# Nanobody mutations against a BON domain-containing protein

Target, a BON domain-containing protein: MAAPDNTKTNQRDRMSSEPTADQQKENKSDRELARQIRRAIVQDKSLSTYAHNVKIIAQGGMVTLKGPVKSDQEKQTIESKAAEVAGSPDKIKSELQVSDKSSNQ

Starting nanobody: QVQLQESGGGLVQAGGSLRLSCAASGSSFRIDLMGWYRQAPGKQRELLASIFDDGDTYYADSVKDRFTISRDNAKNTVYLQINSLKPEDTAVYYCNSVVDPRGGTLEAYWGQGTQVTVSS

Backbone model:
Amino acid sequence: MAAPDNTKTNQRDRMSSEPTADQQKENKSDRELARQIRRAIVQDKSLSTYAHNVKIIAQGGMVTLKGPVKSDQEKQTIESKAAEVAGSPDKIKSELQVSDKSSNQ
Amino acid sequence: QVQLQESGGGLVQAGGSLRLSCAASGSSFRIDLMGWYRQAPGKQRELLASIFDDGDTYYADSVKDRFTISRDNAKNTVYLQINSLKPEDTAVYYCNSVVDPRGGTLEAYWGQGTQVTVSS
């Protein structure tokens, strides 16, 4: 009975500050996730240019959205786009605020 | 952080051309996307063109055949060639840069703008 999983034993020796191969794959996925969300927002003509200022943080497949937006409708649109790209609303942490800056504009 | 400096604006006659430049400077980080926007008096700011880190471009329909975006990655500079200018192109033109400092965090920065005035 061959044990093809000997790699698990060797993973304990990788306590260095360098990311493991699995951590590097996760970072590339997070970069691509954030990039795809940004692209979707910028290309949506229904969103105001305020939406183009949203900060997007993708980490471990979870997405945090930060920043002021123009309206509740704009907030919901951005959240929906992010959820579509991430694959689930459960992956979205929204910190978007319909702000007093919107009322001052 | 990132600082953006626009240049190349000015007064030009209808039918003329301008080349706008935007140089990004600051701490070392990856630029995900750069773009050009404009805002005329009393109007909302509108996206004109974007160029992504893979070289893909986007143009608003209103400018698609007259404007060309390009970038020089060695200089962290984006250009907007604006041809066949019309009086309705008069506006303040803004540079935008979206950067990813590390790990999938995207944040946008804006320049102060450069005025383009097209006389008939």

Every structure and outcome below came from computational prediction, not from a lab measurement.

## F52->Y

F52->Y had essentially no effect on predicted binding. Either ring at this CDR2 position lay against target R39, and the added hydroxyl found no partner. Binder R45 lost its contact with target T49. The starting nanobody remained the working design.

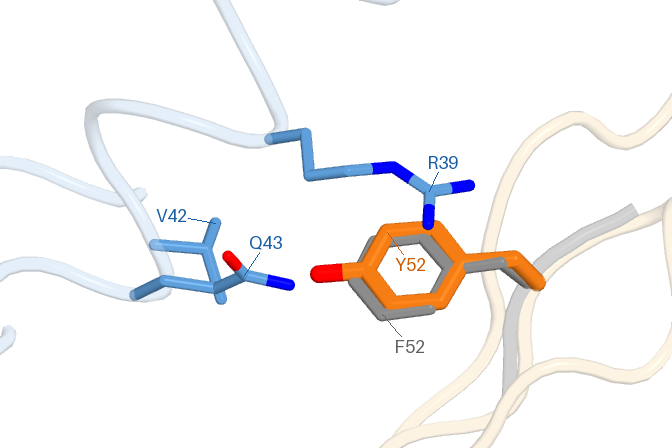
F52->Y near target R39, V42 and Q43, with the old binder laid onto the new pose (old side chain gray, new one orange, target residues blue). In every panel, a dashed line is a polar contact in that particular model; the text goes by what most predictions agree on, which may be fewer bonds.

## G103->L

G103->L in the binder was expected to lower affinity for the target, and was not kept. The CDR3 glycine had only grazed target D30 and A58, whereas leucine reached target N27. That contact brought no net benefit, possibly because the loop needed glycine's flexibility.

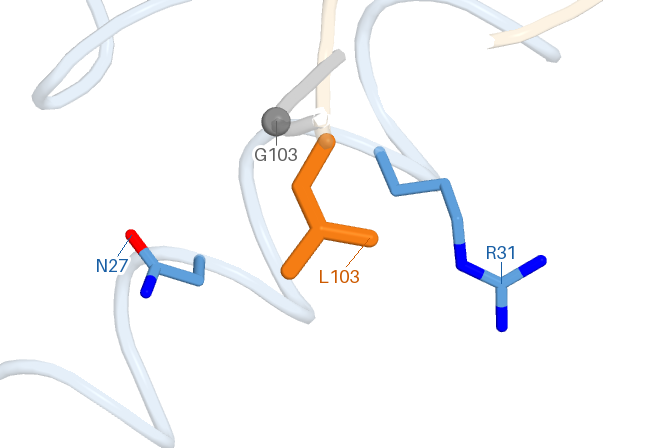
G103->L with target N27 and R31.

## G104->H

Taken on its own, G104->H appeared to disfavor binding in the model. Histidine preserved this CDR3 position's backbone hydrogen bond to target A58 and added packing against target N27 and Q59. The cost may therefore have lain in fitting a side chain into the loop. Glycine stayed.

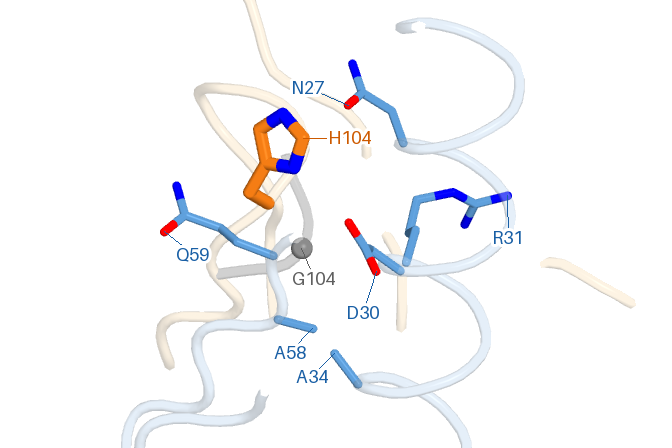
G104->H with target residues including N27, A58 and Q59.

## T105->A

With T105->A, the nanobody was predicted to bind the target less readily. The CDR3 threonine had brushed target K55, I56 and I57, and alanine still brushed the last two. These faint contacts did not explain the result, though threonine's preference for an extended backbone may have helped beside the target strand. The variant was dropped.

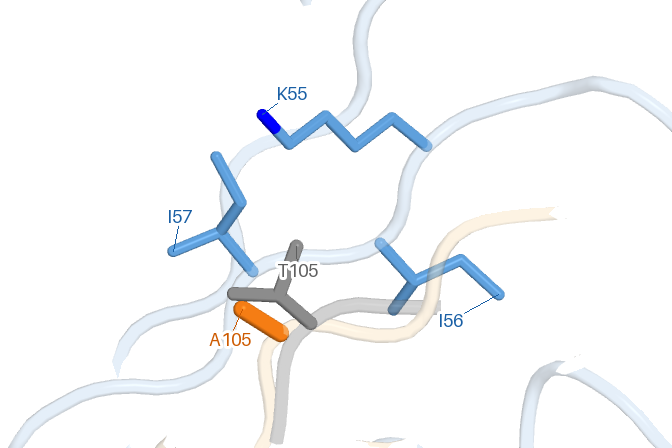
T105->A beside target K55, I56 and I57.

## D100->T

D100->T was a large predicted setback and was discarded. The CDR3 aspartate had formed a salt bridge with target R31, which neutral threonine could not replace. The variant could not be placed reliably on the target, suggesting that this charge pair helped anchor the loop.

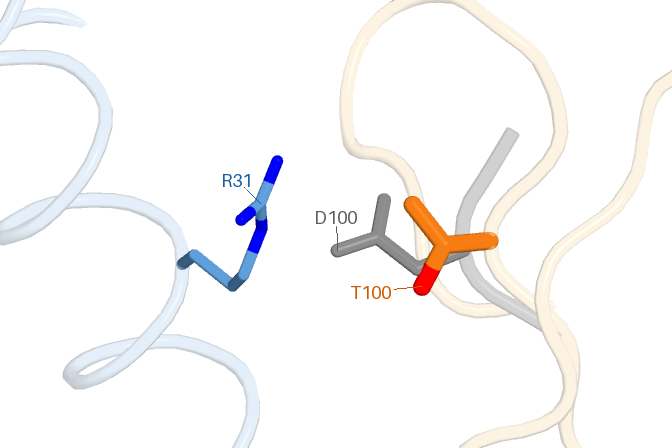
D100->T near target R31, with the variant laid onto the earlier design's pose.

## G104->S

G104->S weakened predicted binding. Serine retained the backbone hydrogen bond to target A58 and also bonded to that residue through its side chain. Since both a small and a large replacement had added contacts yet fared worse, the loop probably favored a conformation best reached by glycine, which was retained.

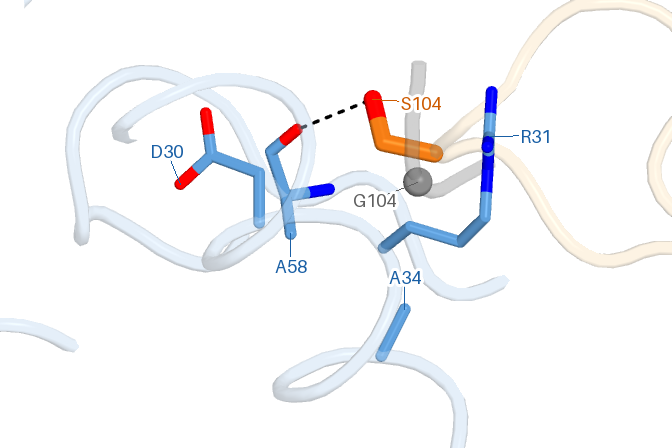
G104->S with target D30, R31, A34 and A58.

## L106->R

L106->R in the binder was expected to lower affinity sharply, and was not adopted. The CDR3 leucine had rested against A34 and R38 on the target helix while its backbone paired with target I56. With arginine, no dependable pose emerged. A positive charge was probably a poor substitute for nonpolar packing among the target's arginines.

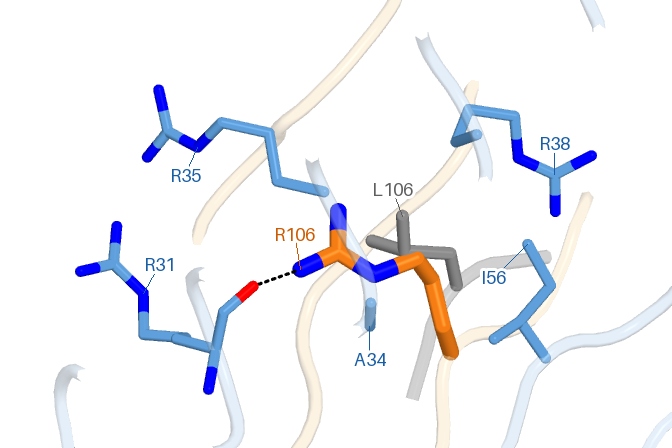
L106->R with target R31, A34, R35, R38 and I56.

## L33->S

By itself, L33->S appeared to favor binding in the model. The CDR1 leucine had pressed against target R38, which serine hardly reached. Binder R45 also traded its packing on target T49 for a backbone hydrogen bond. The contacts gave no clear explanation, but a small polar residue may have left target R38 more room. The mutation entered the working design.

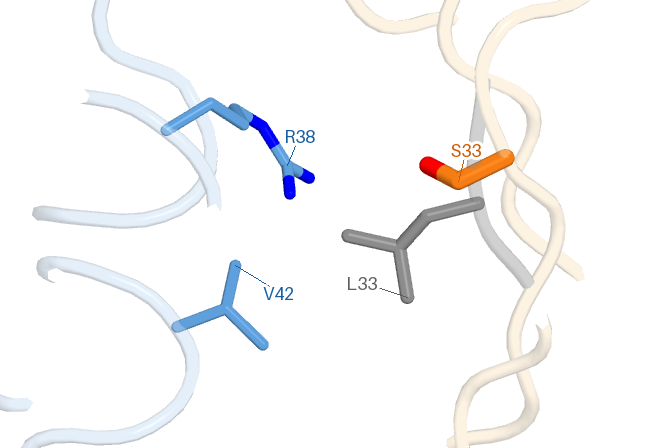
L33->S near target R38 and V42.

## F52->Y with S33 present

With F52->Y added to the S33 design, the nanobody was predicted to bind more readily. Tyrosine lay against target R39 just as phenylalanine had, so the contacts did not account for the gain. The same mutation had been neutral earlier, suggesting that its value depended on binder position 33. The working design now carried S33 and Y52.

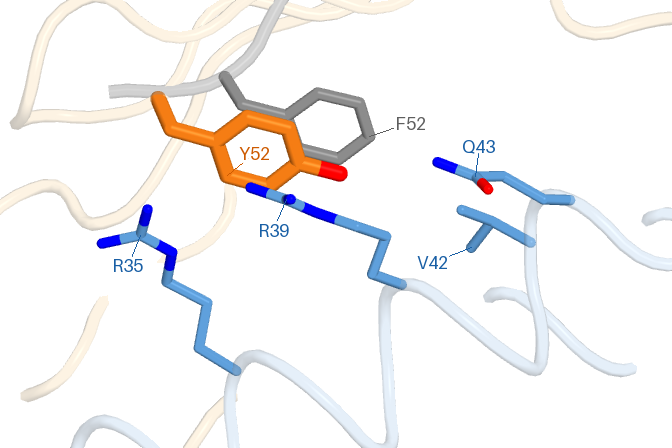
F52->Y with target R35, R39, V42 and Q43.

## D32->P

D32->P amounted to a major setback in the prediction. The CDR1 aspartate had only skimmed target R35, while proline made no stable target contact and the binder took a different pose. Proline's restricted backbone may have reshaped the loop. Aspartate stayed.

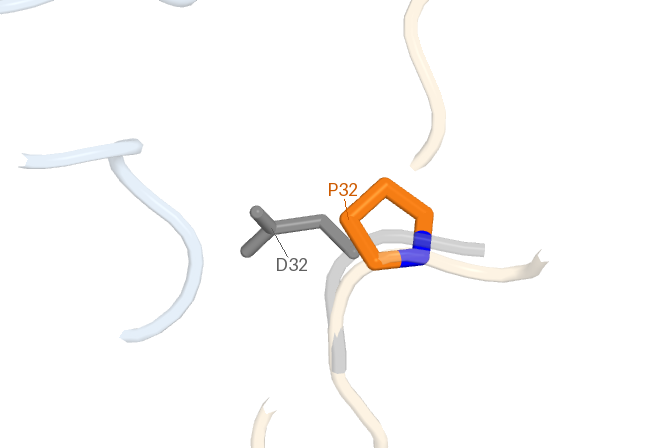
D32->P, with the old binder laid onto the new pose and no target residue close enough to draw.

## R30->Q

R30->Q left predicted binding about the same. The CDR1 arginine had touched target R31 despite their like charges, and glutamine largely withdrew from it. Relief of repulsion may have offset the lost packing. The working design kept R30.

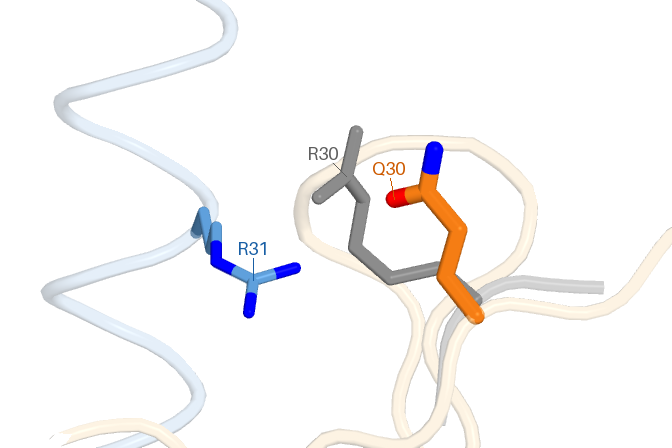
R30->Q beside target R31.

## Y58->D

Y58->D in the binder was expected to raise affinity for the target. This CDR2 tyrosine had contacted target Q43 at the start but had no consistent partner in the working design. Aspartate formed a salt bridge with target R39 and a hydrogen bond with target Q43, apparently a better match for the basic helix. It was carried forward with S33 and Y52.

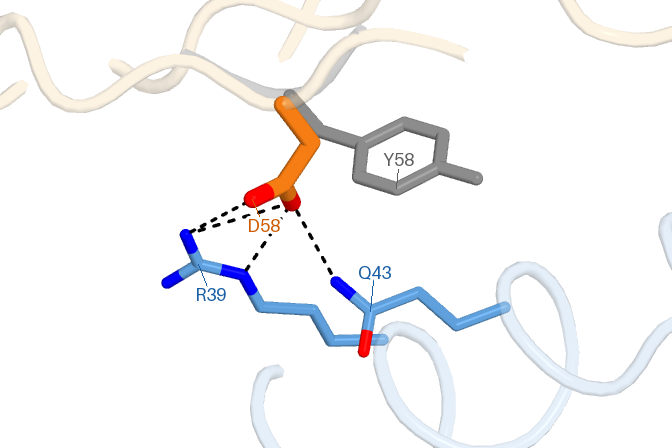
Y58->D with target R39 and Q43.

## G103->D

Taken alone, G103->D appeared to strongly disfavor binding in the model, and was dropped. Aspartate made only glancing contact with target A58 and Q59. Elsewhere, binder D58 lost its salt bridge to target R39, and binder Y52 lost the packing it had by then acquired on target R35. As with leucine here, replacing glycine may have strained CDR3.

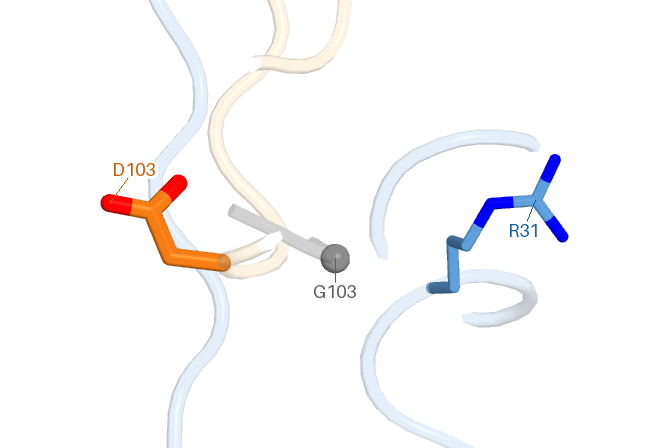
G103->D near target R31.

## Y52->R

With Y52->R, the nanobody was predicted to bind far less readily. Tyrosine had lain against target R35 and R39, whereas arginine brought a like charge close to the latter. Binder D54 also lost its salt bridge to target R35. Repulsion and the missing ring probably both contributed, and Y52 stayed.

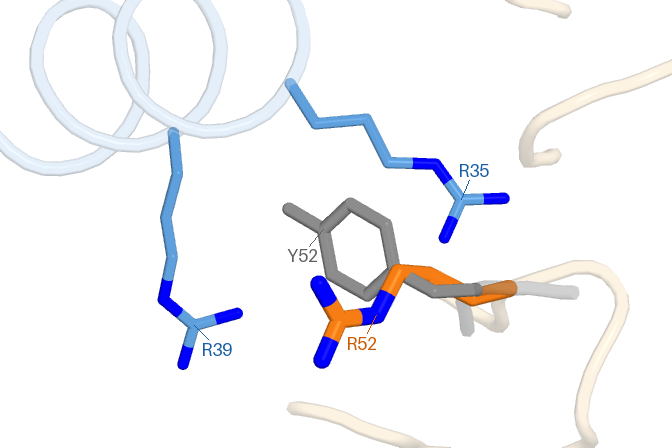
Y52->R with target R35 and R39.

## D32->Y

D32->Y was a neutral change in the prediction and was not kept. By this stage the aspartate formed a salt bridge with target R35, which tyrosine replaced with packing. Target R35 also gained contacts with binder D100 and L106 while losing one with binder Y52, so the exchanges may have balanced out.

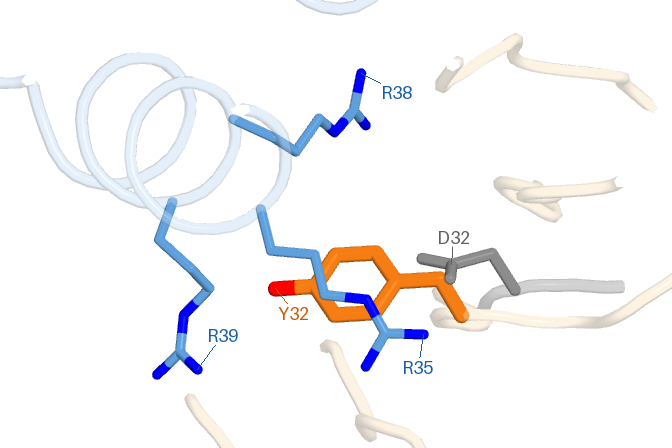
D32->Y with target R35, R38 and R39.

## Y52->F

Y52->F weakened predicted binding. Without the hydroxyl, the ring still met target R39 but no longer target R35. Binder D58 lost its salt bridge to target R39, and binder L47 lost contact with target V42. The hydroxyl may have helped position CDR2, although it showed no hydrogen bond to the target. Tyrosine was retained.

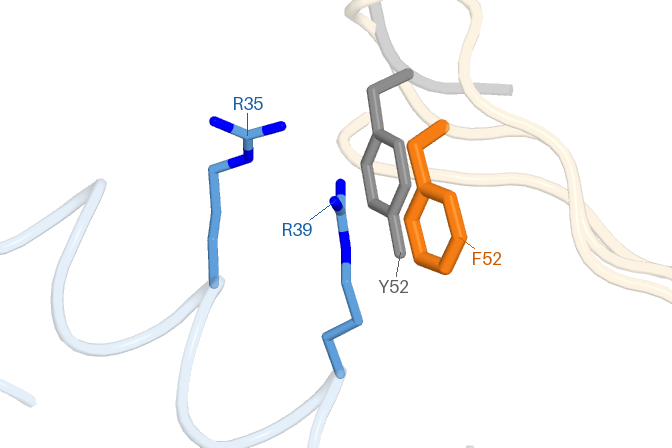
Y52->F with target R35 and R39.

## Final design: L33->S, F52->Y and Y58->D

The best design carried these three mutations and was predicted to bind far better than the starting nanobody, with a confidently modelled interface.

Final sequence: QVQLQESGGGLVQAGGSLRLSCAASGSSFRIDSMGWYRQAPGKQRELLASIYDDGDTDYADSVKDRFTISRDNAKNTVYLQINSLKPEDTAVYYCNSVVDPRGGTLEAYWGQGTQVTVSS

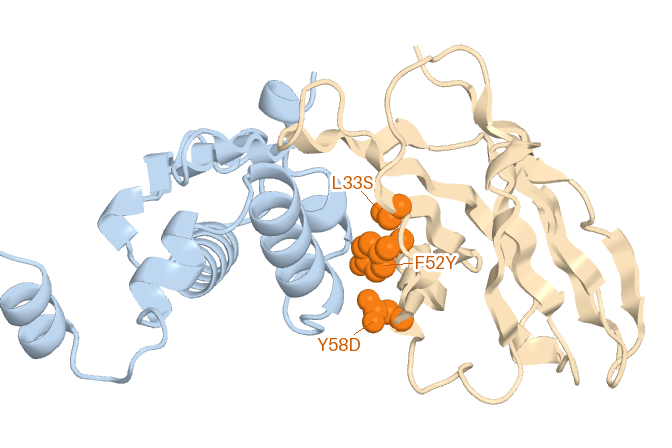
The final complex, with the target pale blue, the binder pale orange and side chains that differ from the start as orange spheres.

## What the predictions favored

The predictions favored acidic side chains facing the target's arginine-rich helix. Binder D100 paired with target R31, binder D32, D53 and D54 with target R35, and binder D56 and D58 with target R39. Not every charge mattered equally, since position 32 also accepted tyrosine. Binder position 33 did better with serine than leucine, and once serine was present, position 52 preferred tyrosine.

In CDR3, the favored arrangement kept glycines at 103 and 104, threonine at 105 and nonpolar leucine at 106, with backbone hydrogen bonds to target A58 and I56. Untested binder positions completed the interface: V98 met target R38, E107 and D61 paired with target K55 and K45, and framework Y37, L47 and W110 covered target V42, T49, H52 and N53.

The predictions argued against arginine at binder positions 52 and 106, proline at 32, loss of the aspartate at 100, and replacement of either CDR3 glycine, even when the new side chain added contacts.